# A nanobody against a bacterial YceI-like protein

The target was a bacterial protein containing a lipid/polyisoprenoid-binding YceI-like domain. The site lay mostly on β-strands, where glutamates and other polar side chains adjoined valines and prolines.

Target sequence: MAQVVVALFIAKNFRLRSTGSHNFDARGKMRFGEILAARQILAAAVFGFAALPGVNLLHAEEVFRQEDHCLAYRTEKTMFFFVNVEVVGKTCEIKSRVEKEGEQVQFEVSFPIRSLDSGNGFRDGDVAEILSVETHPDLRFVSTSLTLEQVRKVLKQGATELPGVLEFAGQPHPVRFPIELSRQSGAWVVTGKLVTSFTGLGLELPTVAGGVVADARDVLELLVHLRFDQVRGLEALQVVEEAQ

Starting nanobody: QVQLVESGGGSVQAGGSLRLSCAASGQGDGVNGIGWFRQAPGKEREGVAALRWGSGTTYYADSVKGRFTVSLDNAKNTVYLQMNSLKPEDTALYYCAAGLPRFRRALRPGEYYYWGQGTQVTVSA

A model of the two together, with the target as the first chain:
Amino acid sequence: MAQVVVALFIAKNFRLRSTGSHNFDARGKMRFGEILAARQILAAAVFGFAALPGVNLLHAEEVFRQEDHCLAYRTEKTMFFFVNVEVVGKTCEIKSRVEKEGEQVQFEVSFPIRSLDSGNGFRDGDVAEILSVETHPDLRFVSTSLTLEQVRKVLKQGATELPGVLEFAGQPHPVRFPIELSRQSGAWVVTGKLVTSFTGLGLELPTVAGGVVADARDVLELLVHLRFDQVRGLEALQVVEEAQ
Amino acid sequence: QVQLVESGGGSVQAGGSLRLSCAASGQGDGVNGIGWFRQAPGKEREGVAALRWGSGTTYYADSVKGRFTVSLDNAKNTVYLQMNSLKPEDTALYYCAAGLPRFRRALRPGEYYYWGQGTQVTVSA
């Protein structure tokens, strides 16, 4: 309830003061000092929570290093005074491969759900339970089939939405996974971010302290950073050498 | 969700022919394969034939190769299984299934997400 009281106070002050040209002074208008004070209050709240153990305010921080062959989930929750707290769970225990059948190519990525590490063992246990790890221990993505021509087009364009299925908890979840390709020091790297939701994947929203402290947002980001030289079977395609 | 409805089953004498139909409806997002499976009493469900929608690639179990043909009518969203030179051992409940089968696994039931209710084929000696 402290969050509601502070939100009402801030909304009351913002509604009485419009922000446009700084030279405009309105009755119901904001003075420059009050706008600055509101911003400083929000900044102080952000800094205060960023300094707490287990609070990660990493909105601009890189999830992956250049050498990583890893994937992650990222989500947010709103806490006191509009503070967004990021939660990132990462694994590098992934299996990735591509297979070819005639002119058709299919990409697969999988990992053990228990390999996800957010830096909080209780959270990692809850995530695994939400994903039904006891009956379905792995999460897998399988692409639809692509032709070799389509693969070459993607390499030339440097980006695509890769259609496929996320398989978890014994259920298929069709997705179109946005990916970008880049080349660094002679090596290809795939990065991607799928913005989805817990409810869109048939999952319940996670709760914090029984819903007392914060509301989870229904936003879930799935992130990948894959190195071509660690994708099993990619050499058999012979498309990477042509693009070099 | 994909809904699958099989039809065309029945009784026939050995050496005869039947054509099974699998009418597909619903959202096909995330699937690119249709498979025919069969289960005789007391046996495990086994793959018979499959077709990949986009490429038209077909797959056949060795036991039916040369006798069965799978085909697609895109206009009707219907997959057919033409069964010729039928044998008593072809007697089974035949199922249509849809999924995203991985390469070299098109005849494995575990690669398919959606299943029909089945149609009975009985081949008498």
């Amino acid at each position: 309830m402290a969050q509601v009281v502070v939100a009402l106070f801030i909304a009351k002050n913002f509604r009485l003061r419009s922000t446009g040209s700084h030279n405009f002074d309105a009755r119901g208008k904001m003075r420059f000092g009050e706008i600055l004070a509101a911003r400083q209050i929000l900044a102080a709240a952000v800094f205060g929570f960023a300094a707490l153990p287990g609070v990660n305010l990493l909105h601009a921080e890189e999830v992956f290093r250049q050498e990583d062959h890893c994937l992650a989930y990222r989500t947010e929750k709103t806490m006191f005074f509009f503070v967004n707290v990021e939660v990132v769970g990462k694994t590098c225990e992934i299996k990735s491969r591509v297979e070819k059948e005639g002119e058709q190519v299919q990409f697969e990525v999988s990992f053990p759900i228990r390999s996800l590490d957010s830096g909080n063992g209780f959270r990692d246990g809850d995530v695994a339970e939400i994903l039904s790890v006891e009956t379905h221990p792995d999460l897998r993505f399988v692409s639809t089939s692509l032709t070799l021509e389509q693969v070459r087009k993607v390499l030339k364009q440097g980006a695509t939405e890769l259609p496929g299925v996320l398989e978890f908890a014994g259920q298929p979840h069709p997705v179109r996974f946005p990916i970008e390709l880049s080349r660094q020091s002679g090596a290809w790297v795939v990065t991607g971010k799928l913005v989805t939701s817990f409810t869109g994947l048939g999952l319940e929203l996670p709760t914090v302290a029984g819903g007392v402290v914060a509301d989870a947002r229904d936003v879930l980001e799935l992130l990948v950073h894959l190195r071509f030289d660690q994708v099993r079977g990619l050499e058999a395609l012979q498309v990477v050498e042509e693009a070099q | 969700q994909v809904q699958l409805v099989e039809s065309g089953g029945g009784s026939v004498q050995a050496g005869g022919s039947l054509r099974l139909s699998c009418a597909a409806s619903g959202q096909g997002d995330g699937v690119n394969g249709i498979g025919w499976f069969r289960q005789a009493p007391g046996k495990e469900r086994e793959g018979v034939a499959a077709l990949r929608w986009g490429s038209g690639t077909t797959y056949y179990a060795d036991s039916v190769k040369g006798r069965f043909t799978v085909s697609l009518d895109n206009a009707k969203n219907t997959v057919y299984l033409q069964m010729n030179s039928l044998k008593p051992e072809d007697t089974a409940l035949y199922y249509c299934a849809a999924g995203l089968p991985r390469f070299r696994r098109a005849l494995r039931p575990g690669e398919y997400y959606y299943w029909g209710q089945g149609t009975q084929v009985t081949v008498s000696a």

All structures and effects described here were computed, and none was confirmed by experiment. Numbering runs sequentially along each chain, without an antibody scheme. Replaced residues always belong to the nanobody, and their partners are marked as the target's. A script made each mutant from the running best, initially the starting nanobody.

## Glutamine in place of Asp29, aspartate of Pro101, valine of Tyr113, histidine of Tyr114

Asp29 rested against target Pro174, and the Pro101 backbone hydrogen-bonded to target Gln106. Tyr113 hydrogen-bonded to target Glu167 and lay against Pro172, which Tyr114 only grazed.

Predicted binding fell sharply, and no reliable pose emerged. Valine lacks tyrosine's reach and hydroxyl, a plausible cost, although no replacement was isolated.

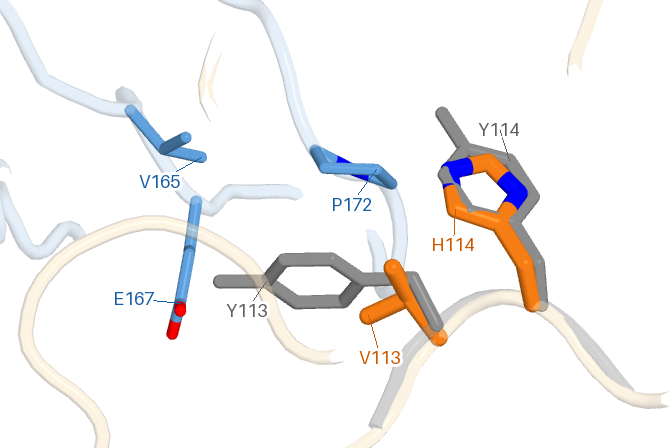
Valine and histidine in place of Tyr113 and Tyr114, overlaid on the earlier pose near target Val165, Glu167 and Pro172, with old side chains gray, new ones orange and target residues blue. Dashes in these pictures mark polar contacts in a single prediction; the text goes by what most predictions agree on, which may be fewer bonds.

## Histidine in place of Ser55, threonine of Arg104, proline of Tyr113, arginine of Tyr114

Ser55 touched target Gln104, and Arg104 formed a salt bridge with target Glu99. The tyrosines lay by target Pro172, as before.

The model suggested that these replacements severely hindered recognition. The mutant could not be placed with confidence, perhaps because it lacked side chains suited to target Glu99 and Glu167.

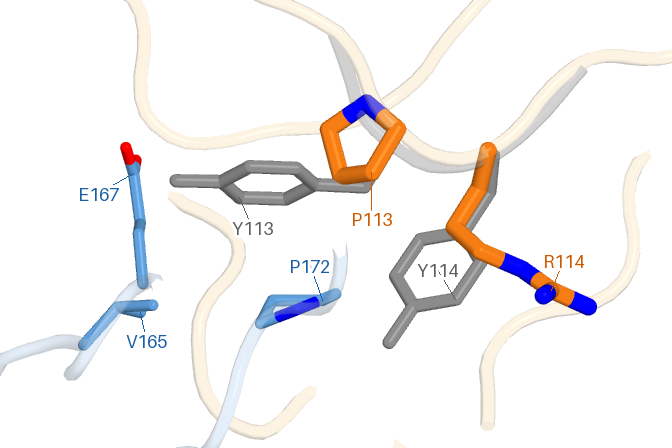
Proline and arginine in place of Tyr113 and Tyr114, overlaid on the earlier pose near target Val165, Glu167 and Pro172.

## Glutamate in place of Gly110

Gly110, in CDR3, had no lasting contact with the target.

The mutant was expected to bind about as tightly as the running best and was not kept. The glutamate also stayed clear of the target, which probably explained its indifference.

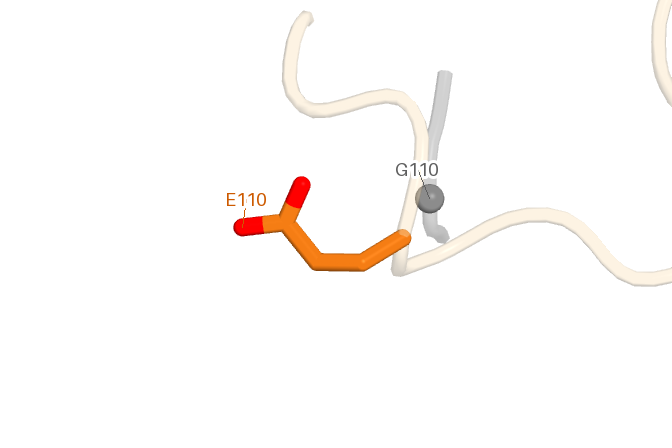
Glutamate in place of Gly110, with no target residue near enough to show.

## Isoleucine in place of Gly30, glutamate of Leu100, leucine of Pro101, tyrosine of Phe103

Gly30 brushed target Val165 and Pro174, while Leu100 covered target Val142, Thr144 and Val165. Phe103 lay across target Glu99 to Glu101 and Gln104 to Gln106, and its backbone, like that of Pro101, bonded to target Gln106.

The computed verdict was much worse, with no dependable pose. A charge beside the valines, or loss of proline's rigidity, may have contributed.

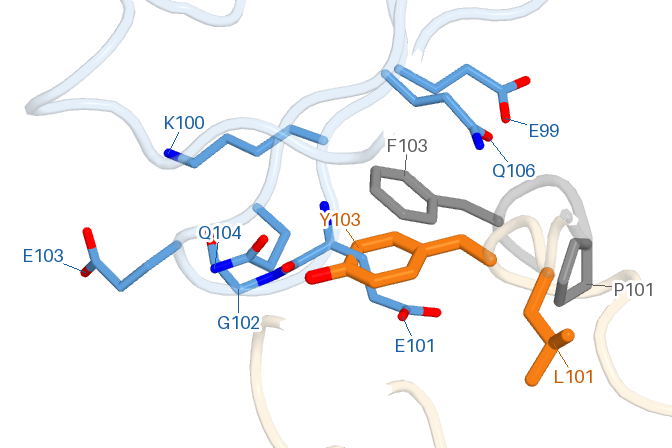
Tyrosine in place of Phe103 and leucine in place of Pro101, overlaid on the earlier pose near target Glu99 to Gln104 and Gln106.

## Leucine in place of Asp29, serine of Arg52, histidine of Ser55, leucine of Phe103

Asp29 met target Pro174, Arg52 formed a salt bridge with target Glu101, and Ser55 and Phe103 both touched target Gln104.

Against the running best, this mutant was predicted to bind far more weakly. Its pose was too uncertain to reveal which replacement mattered.

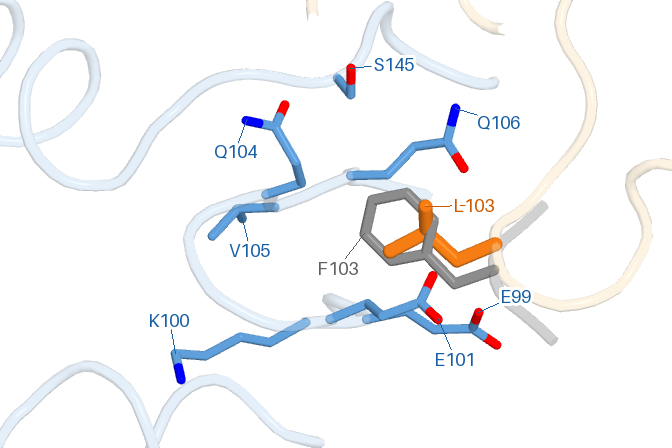
Leucine in place of Phe103, with target Glu99 to Glu101, Gln104 to Gln106 and Ser145.

## Leucine in place of Asp29, aspartate of Asn32, leucine of Phe103, alanine of Glu111

Asp29 and Phe103 had the contacts just described. Asn32 hydrogen-bonded to target Ser145, and Glu111 had no regular partner.

Modelled engagement strengthened, and this mutant became the running best. Both leucines preserved their predecessors' contacts, Leu29 offering a nonpolar match for target Pro174. Asp32 only skimmed target Thr144 and Ser145, and Ala111 remained free.

Elsewhere, Arg102 exchanged its salt bridge with target Glu108 for one with Glu167 and moved away from the like charge of target Arg97. Ser55 gained a hydrogen bond to target Gln104, and the Arg104 backbone one to target Glu101, while Arg52 lost its salt bridge. No single replacement could be credited, but the leucines were evidently tolerable here, casting suspicion on positions 52 and 55 in the preceding mutant.

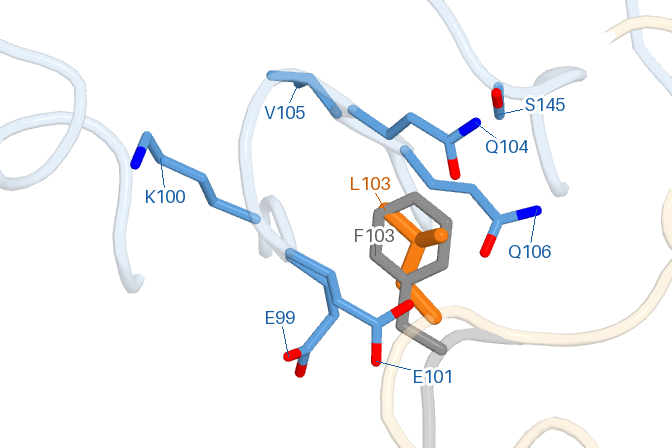
Leucine in place of Phe103, with target Glu99 to Glu101, Gln104 to Gln106 and Ser145.

## Asparagine in place of Thr57

Thr57, in CDR2, hydrogen-bonded to target Gln104.

Predicted binding stayed about level, and the running best stood. Asn57 scarcely reached target Gln104, and the new hydrogen bonds from Ser55 and Arg104 disappeared, suggesting that these bonds were not decisive.

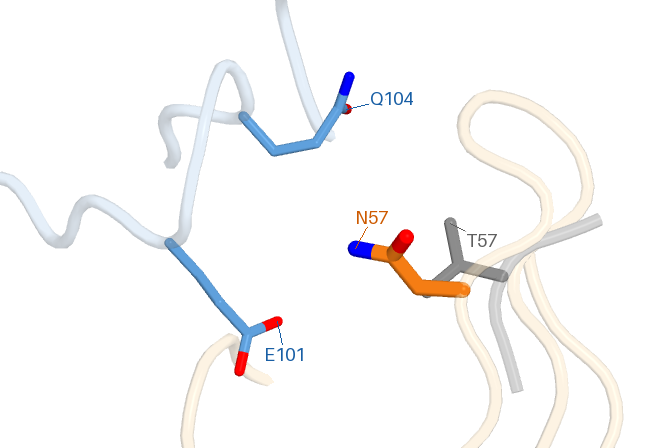
Asparagine in place of Thr57, with target Glu101 and Gln104.

## Valine in place of Leu29, alanine of Ser55, phenylalanine of Leu103, tyrosine of Arg105

Leu29 touched target Pro174, Ser55 bonded to target Gln104, and Leu103 spanned the strands around it. Arg105 formed salt bridges with target Glu99 and Glu108, though close to Arg97.

The model indicated poorer recognition, and the mutant was dropped. Val29 and Phe103 kept their packing and reached target Val175 and Ser145, respectively, while Ala55 merely touched target Gln104. Tyr105 made no sustained contact, and the backbone bonds from positions 103 and 104 vanished. The lost polar interactions may have outweighed the added packing.

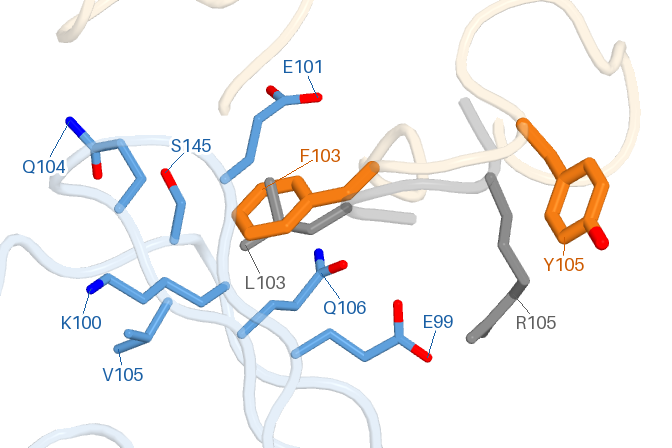
Phenylalanine in place of Leu103 and tyrosine in place of Arg105, with target Glu99 to Glu101, Gln104 to Gln106 and Ser145.

## Serine in place of Arg102

Arg102 lay against target Val142 and formed a salt bridge with target Glu167.

Following this replacement, the nanobody was expected to bind much less tightly. The pose shifted: Ser102 hydrogen-bonded to target Glu99, and Leu103 stopped packing against target Glu99 and Lys100. New hydrogen bonds from Arg52 and the Leu103 backbone did not compensate. Arginine probably anchored the loop by combining a long stem for packing with a positive tip.

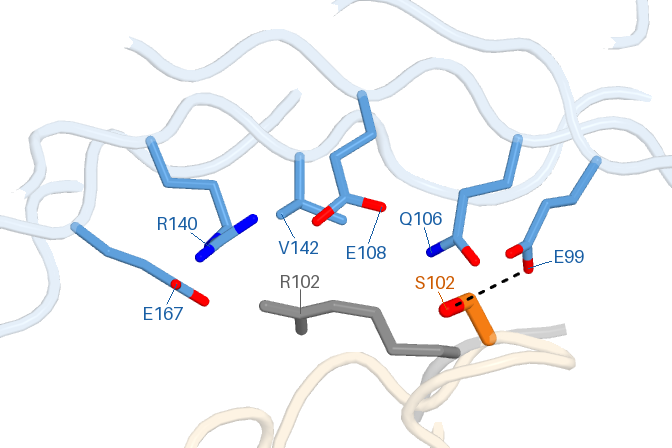
Serine in place of Arg102, with target Glu99, Gln106, Glu108, Arg140, Val142 and Glu167.

## Glutamine in place of Arg52, leucine of Pro101, tyrosine of Arg102, glutamate of Arg104

Arg52 now touched target Ser145. Pro101 bonded to target Gln106, Arg102 to target Glu167, and Arg104 to target Lys100 and Glu101.

The predicted result was far worse, without a credible pose. Removing arginines and adding an acid plausibly suited the target's glutamates poorly.

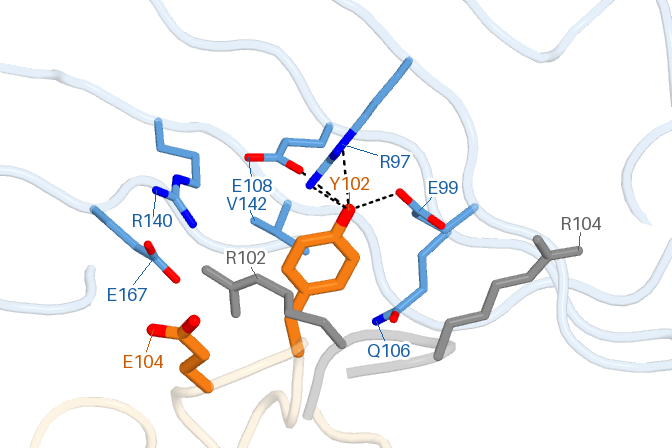
Tyrosine and glutamate in place of Arg102 and Arg104, with target residues including Glu99, Glu108, Val142 and Glu167.

## Phenylalanine in place of Tyr59, isoleucine of Pro101, serine of Arg102, asparagine of Arg104

Tyr59 packed against and hydrogen-bonded to target Glu101. The CDR3 residues held target Gln106, Glu167, Lys100 and Glu101 as before.

Compared with the running best, computed binding was far weaker. No trustworthy pose was found, and Ser102, already damaging alone, may have been sufficient cause.

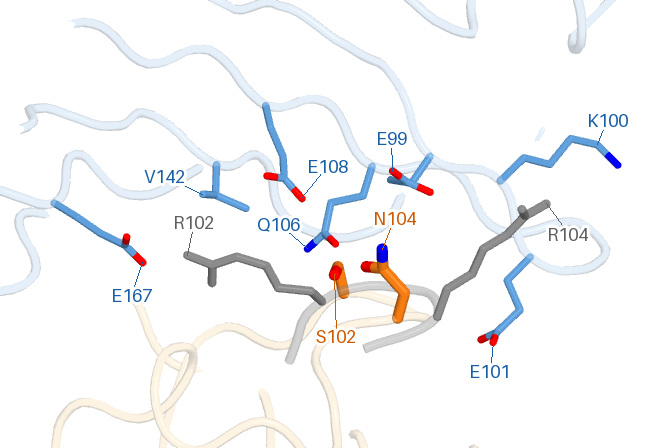
Serine and asparagine in place of Arg102 and Arg104, overlaid on the earlier pose near target residues including Glu99, Glu101, Val142 and Glu167.

## Tyrosine in place of Arg52, threonine of Pro101, tyrosines of Arg102 and Arg104

Arg52 adjoined target Ser145, while the CDR3 residues linked target Gln106, Glu167, Lys100 and Glu101.

Predicted engagement faded drastically, leaving the pose unresolved. Tyrosine offers bulk without positive charge, so size alone seemed a poor substitute for arginine.

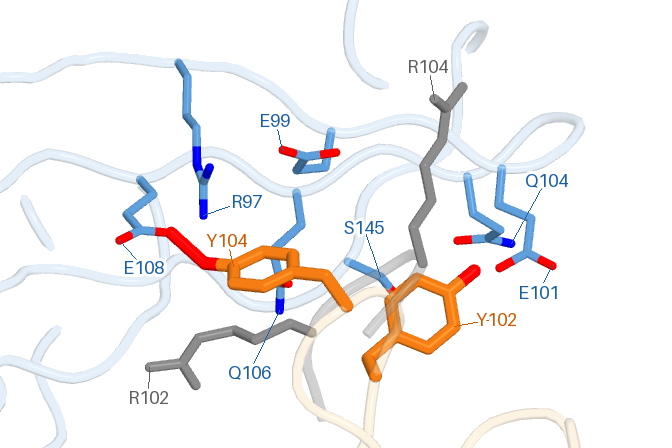
Tyrosines in place of Arg102 and Arg104, with target residues including Glu99, Glu101, Gln106 and Glu108.

## Threonine in place of Gly28

Gly28, in CDR1, made no persistent target contact.

Predicted binding rose, making this mutant the running best. Thr28 also lacked a partner, so contacts did not explain the gain; it may have restrained the loop.

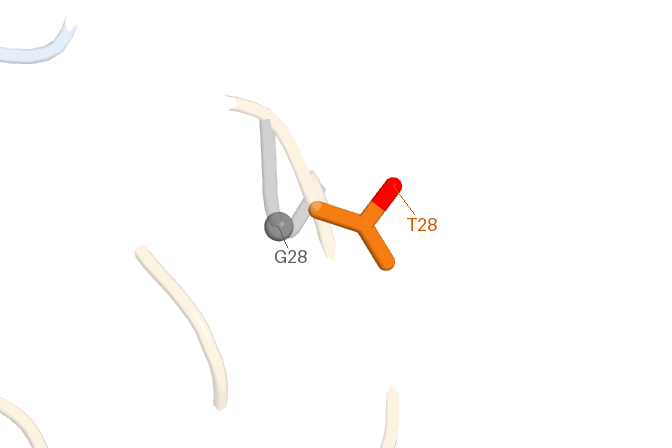
Threonine in place of Gly28, with the old binder overlaid on the new pose and no target residue near enough to show.

## Threonine in place of Trp53, asparagine of Leu100, alanine of Pro109, glutamate of Gly110

Leu100 covered target Val142, Ser143, Thr144 and Val165. The others had no stable partners.

The model suggested enhanced recognition, and this mutant became the running best. Asn100 hydrogen-bonded to the backbone of target Val142 and Ser143 while still packing against Thr144 and Val165. Arg104 settled against target Glu101, although Arg102 approached the like charge of target Arg140. A neutral amide suits exposed backbone and offered the likeliest explanation, but the other replacements, still out of contact, could have acted indirectly.

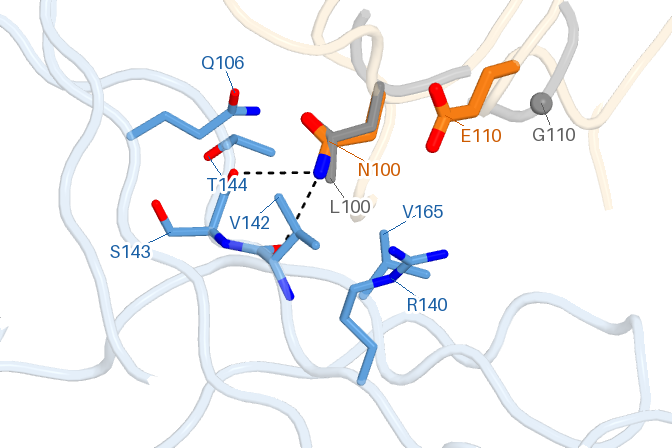
Asparagine in place of Leu100 and glutamate in place of Gly110, with target Gln106, Arg140, Val142 to Thr144 and Val165.

## Asparagine in place of Gly30, glycine of Ser55, histidine of Tyr59, tyrosine of Arg102

Gly30 lightly touched the target around Val165 and Pro174. Ser55 bonded to target Gln104, Tyr59 to target Glu101, and Arg102 to target Glu167.

This mutant was expected to bind far less tightly and had no convincing pose. Loss of Arg102 was again a likely contributor.

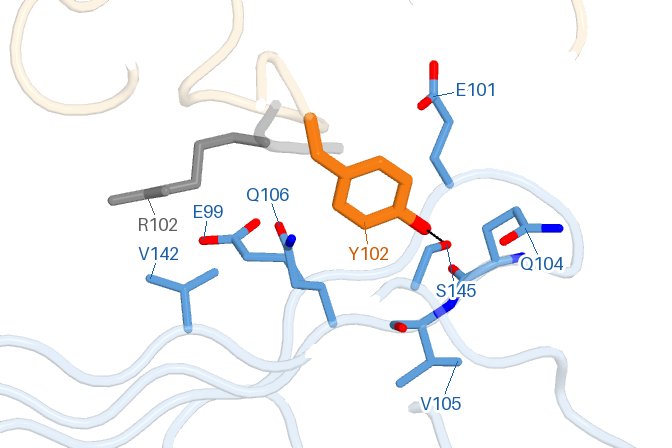
Tyrosine in place of Arg102, with target residues including Glu99, Glu101, Gln106, Val142 and Ser145.

## What the target favored

The overall best carried Thr28, Leu29, Asp32, Thr53, Asn100, Leu103, Ala109, Glu110 and Ala111. It was predicted to bind far better than the starting nanobody, with a confidently modelled interface.

Final nanobody: QVQLVESGGGSVQAGGSLRLSCAASGQTLGVDGIGWFRQAPGKEREGVAALRTGSGTTYYADSVKGRFTVSLDNAKNTVYLQMNSLKPEDTALYYCAAGNPRLRRALRAEAYYYWGQGTQVTVSA

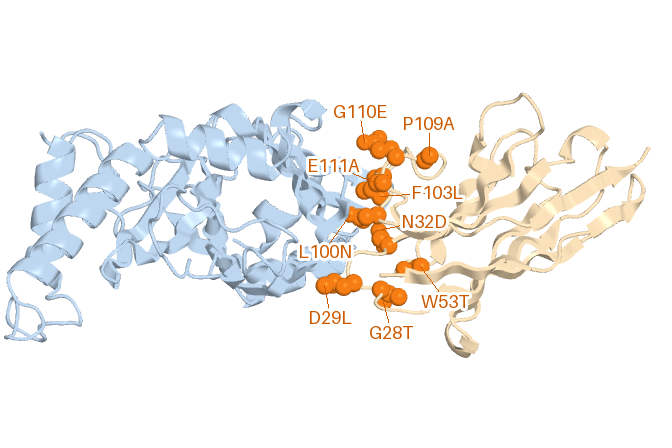
The final complex, with the target pale blue, the nanobody pale orange and side chains differing from the start as orange spheres.

The predictions favored an interface centered on CDR3, with the clearest evidence for arginine at 102, reaching across target Val142 to Glu167. Around it they favored a neutral amide at 100 for the target backbone, proline at 101 and nonpolar leucine at 103 bonding through their backbones to target Gln106, and arginines at 104 and 105 near the target's glutamates. Tyr59 and Tyr113 supplied rings and hydroxyls for target Glu101 and Glu167. At the margins, Leu29 covered target Pro174 to Arg176, Asp32 hydrogen-bonded to target Ser145, and threonine was preferred to glycine at 28.

The predictions argued most directly against replacing Arg102. Replacing Pro101, Arg104 or Tyr113, or placing an acid at 100, also accompanied large predicted losses, though only in combinations that left individual blame uncertain.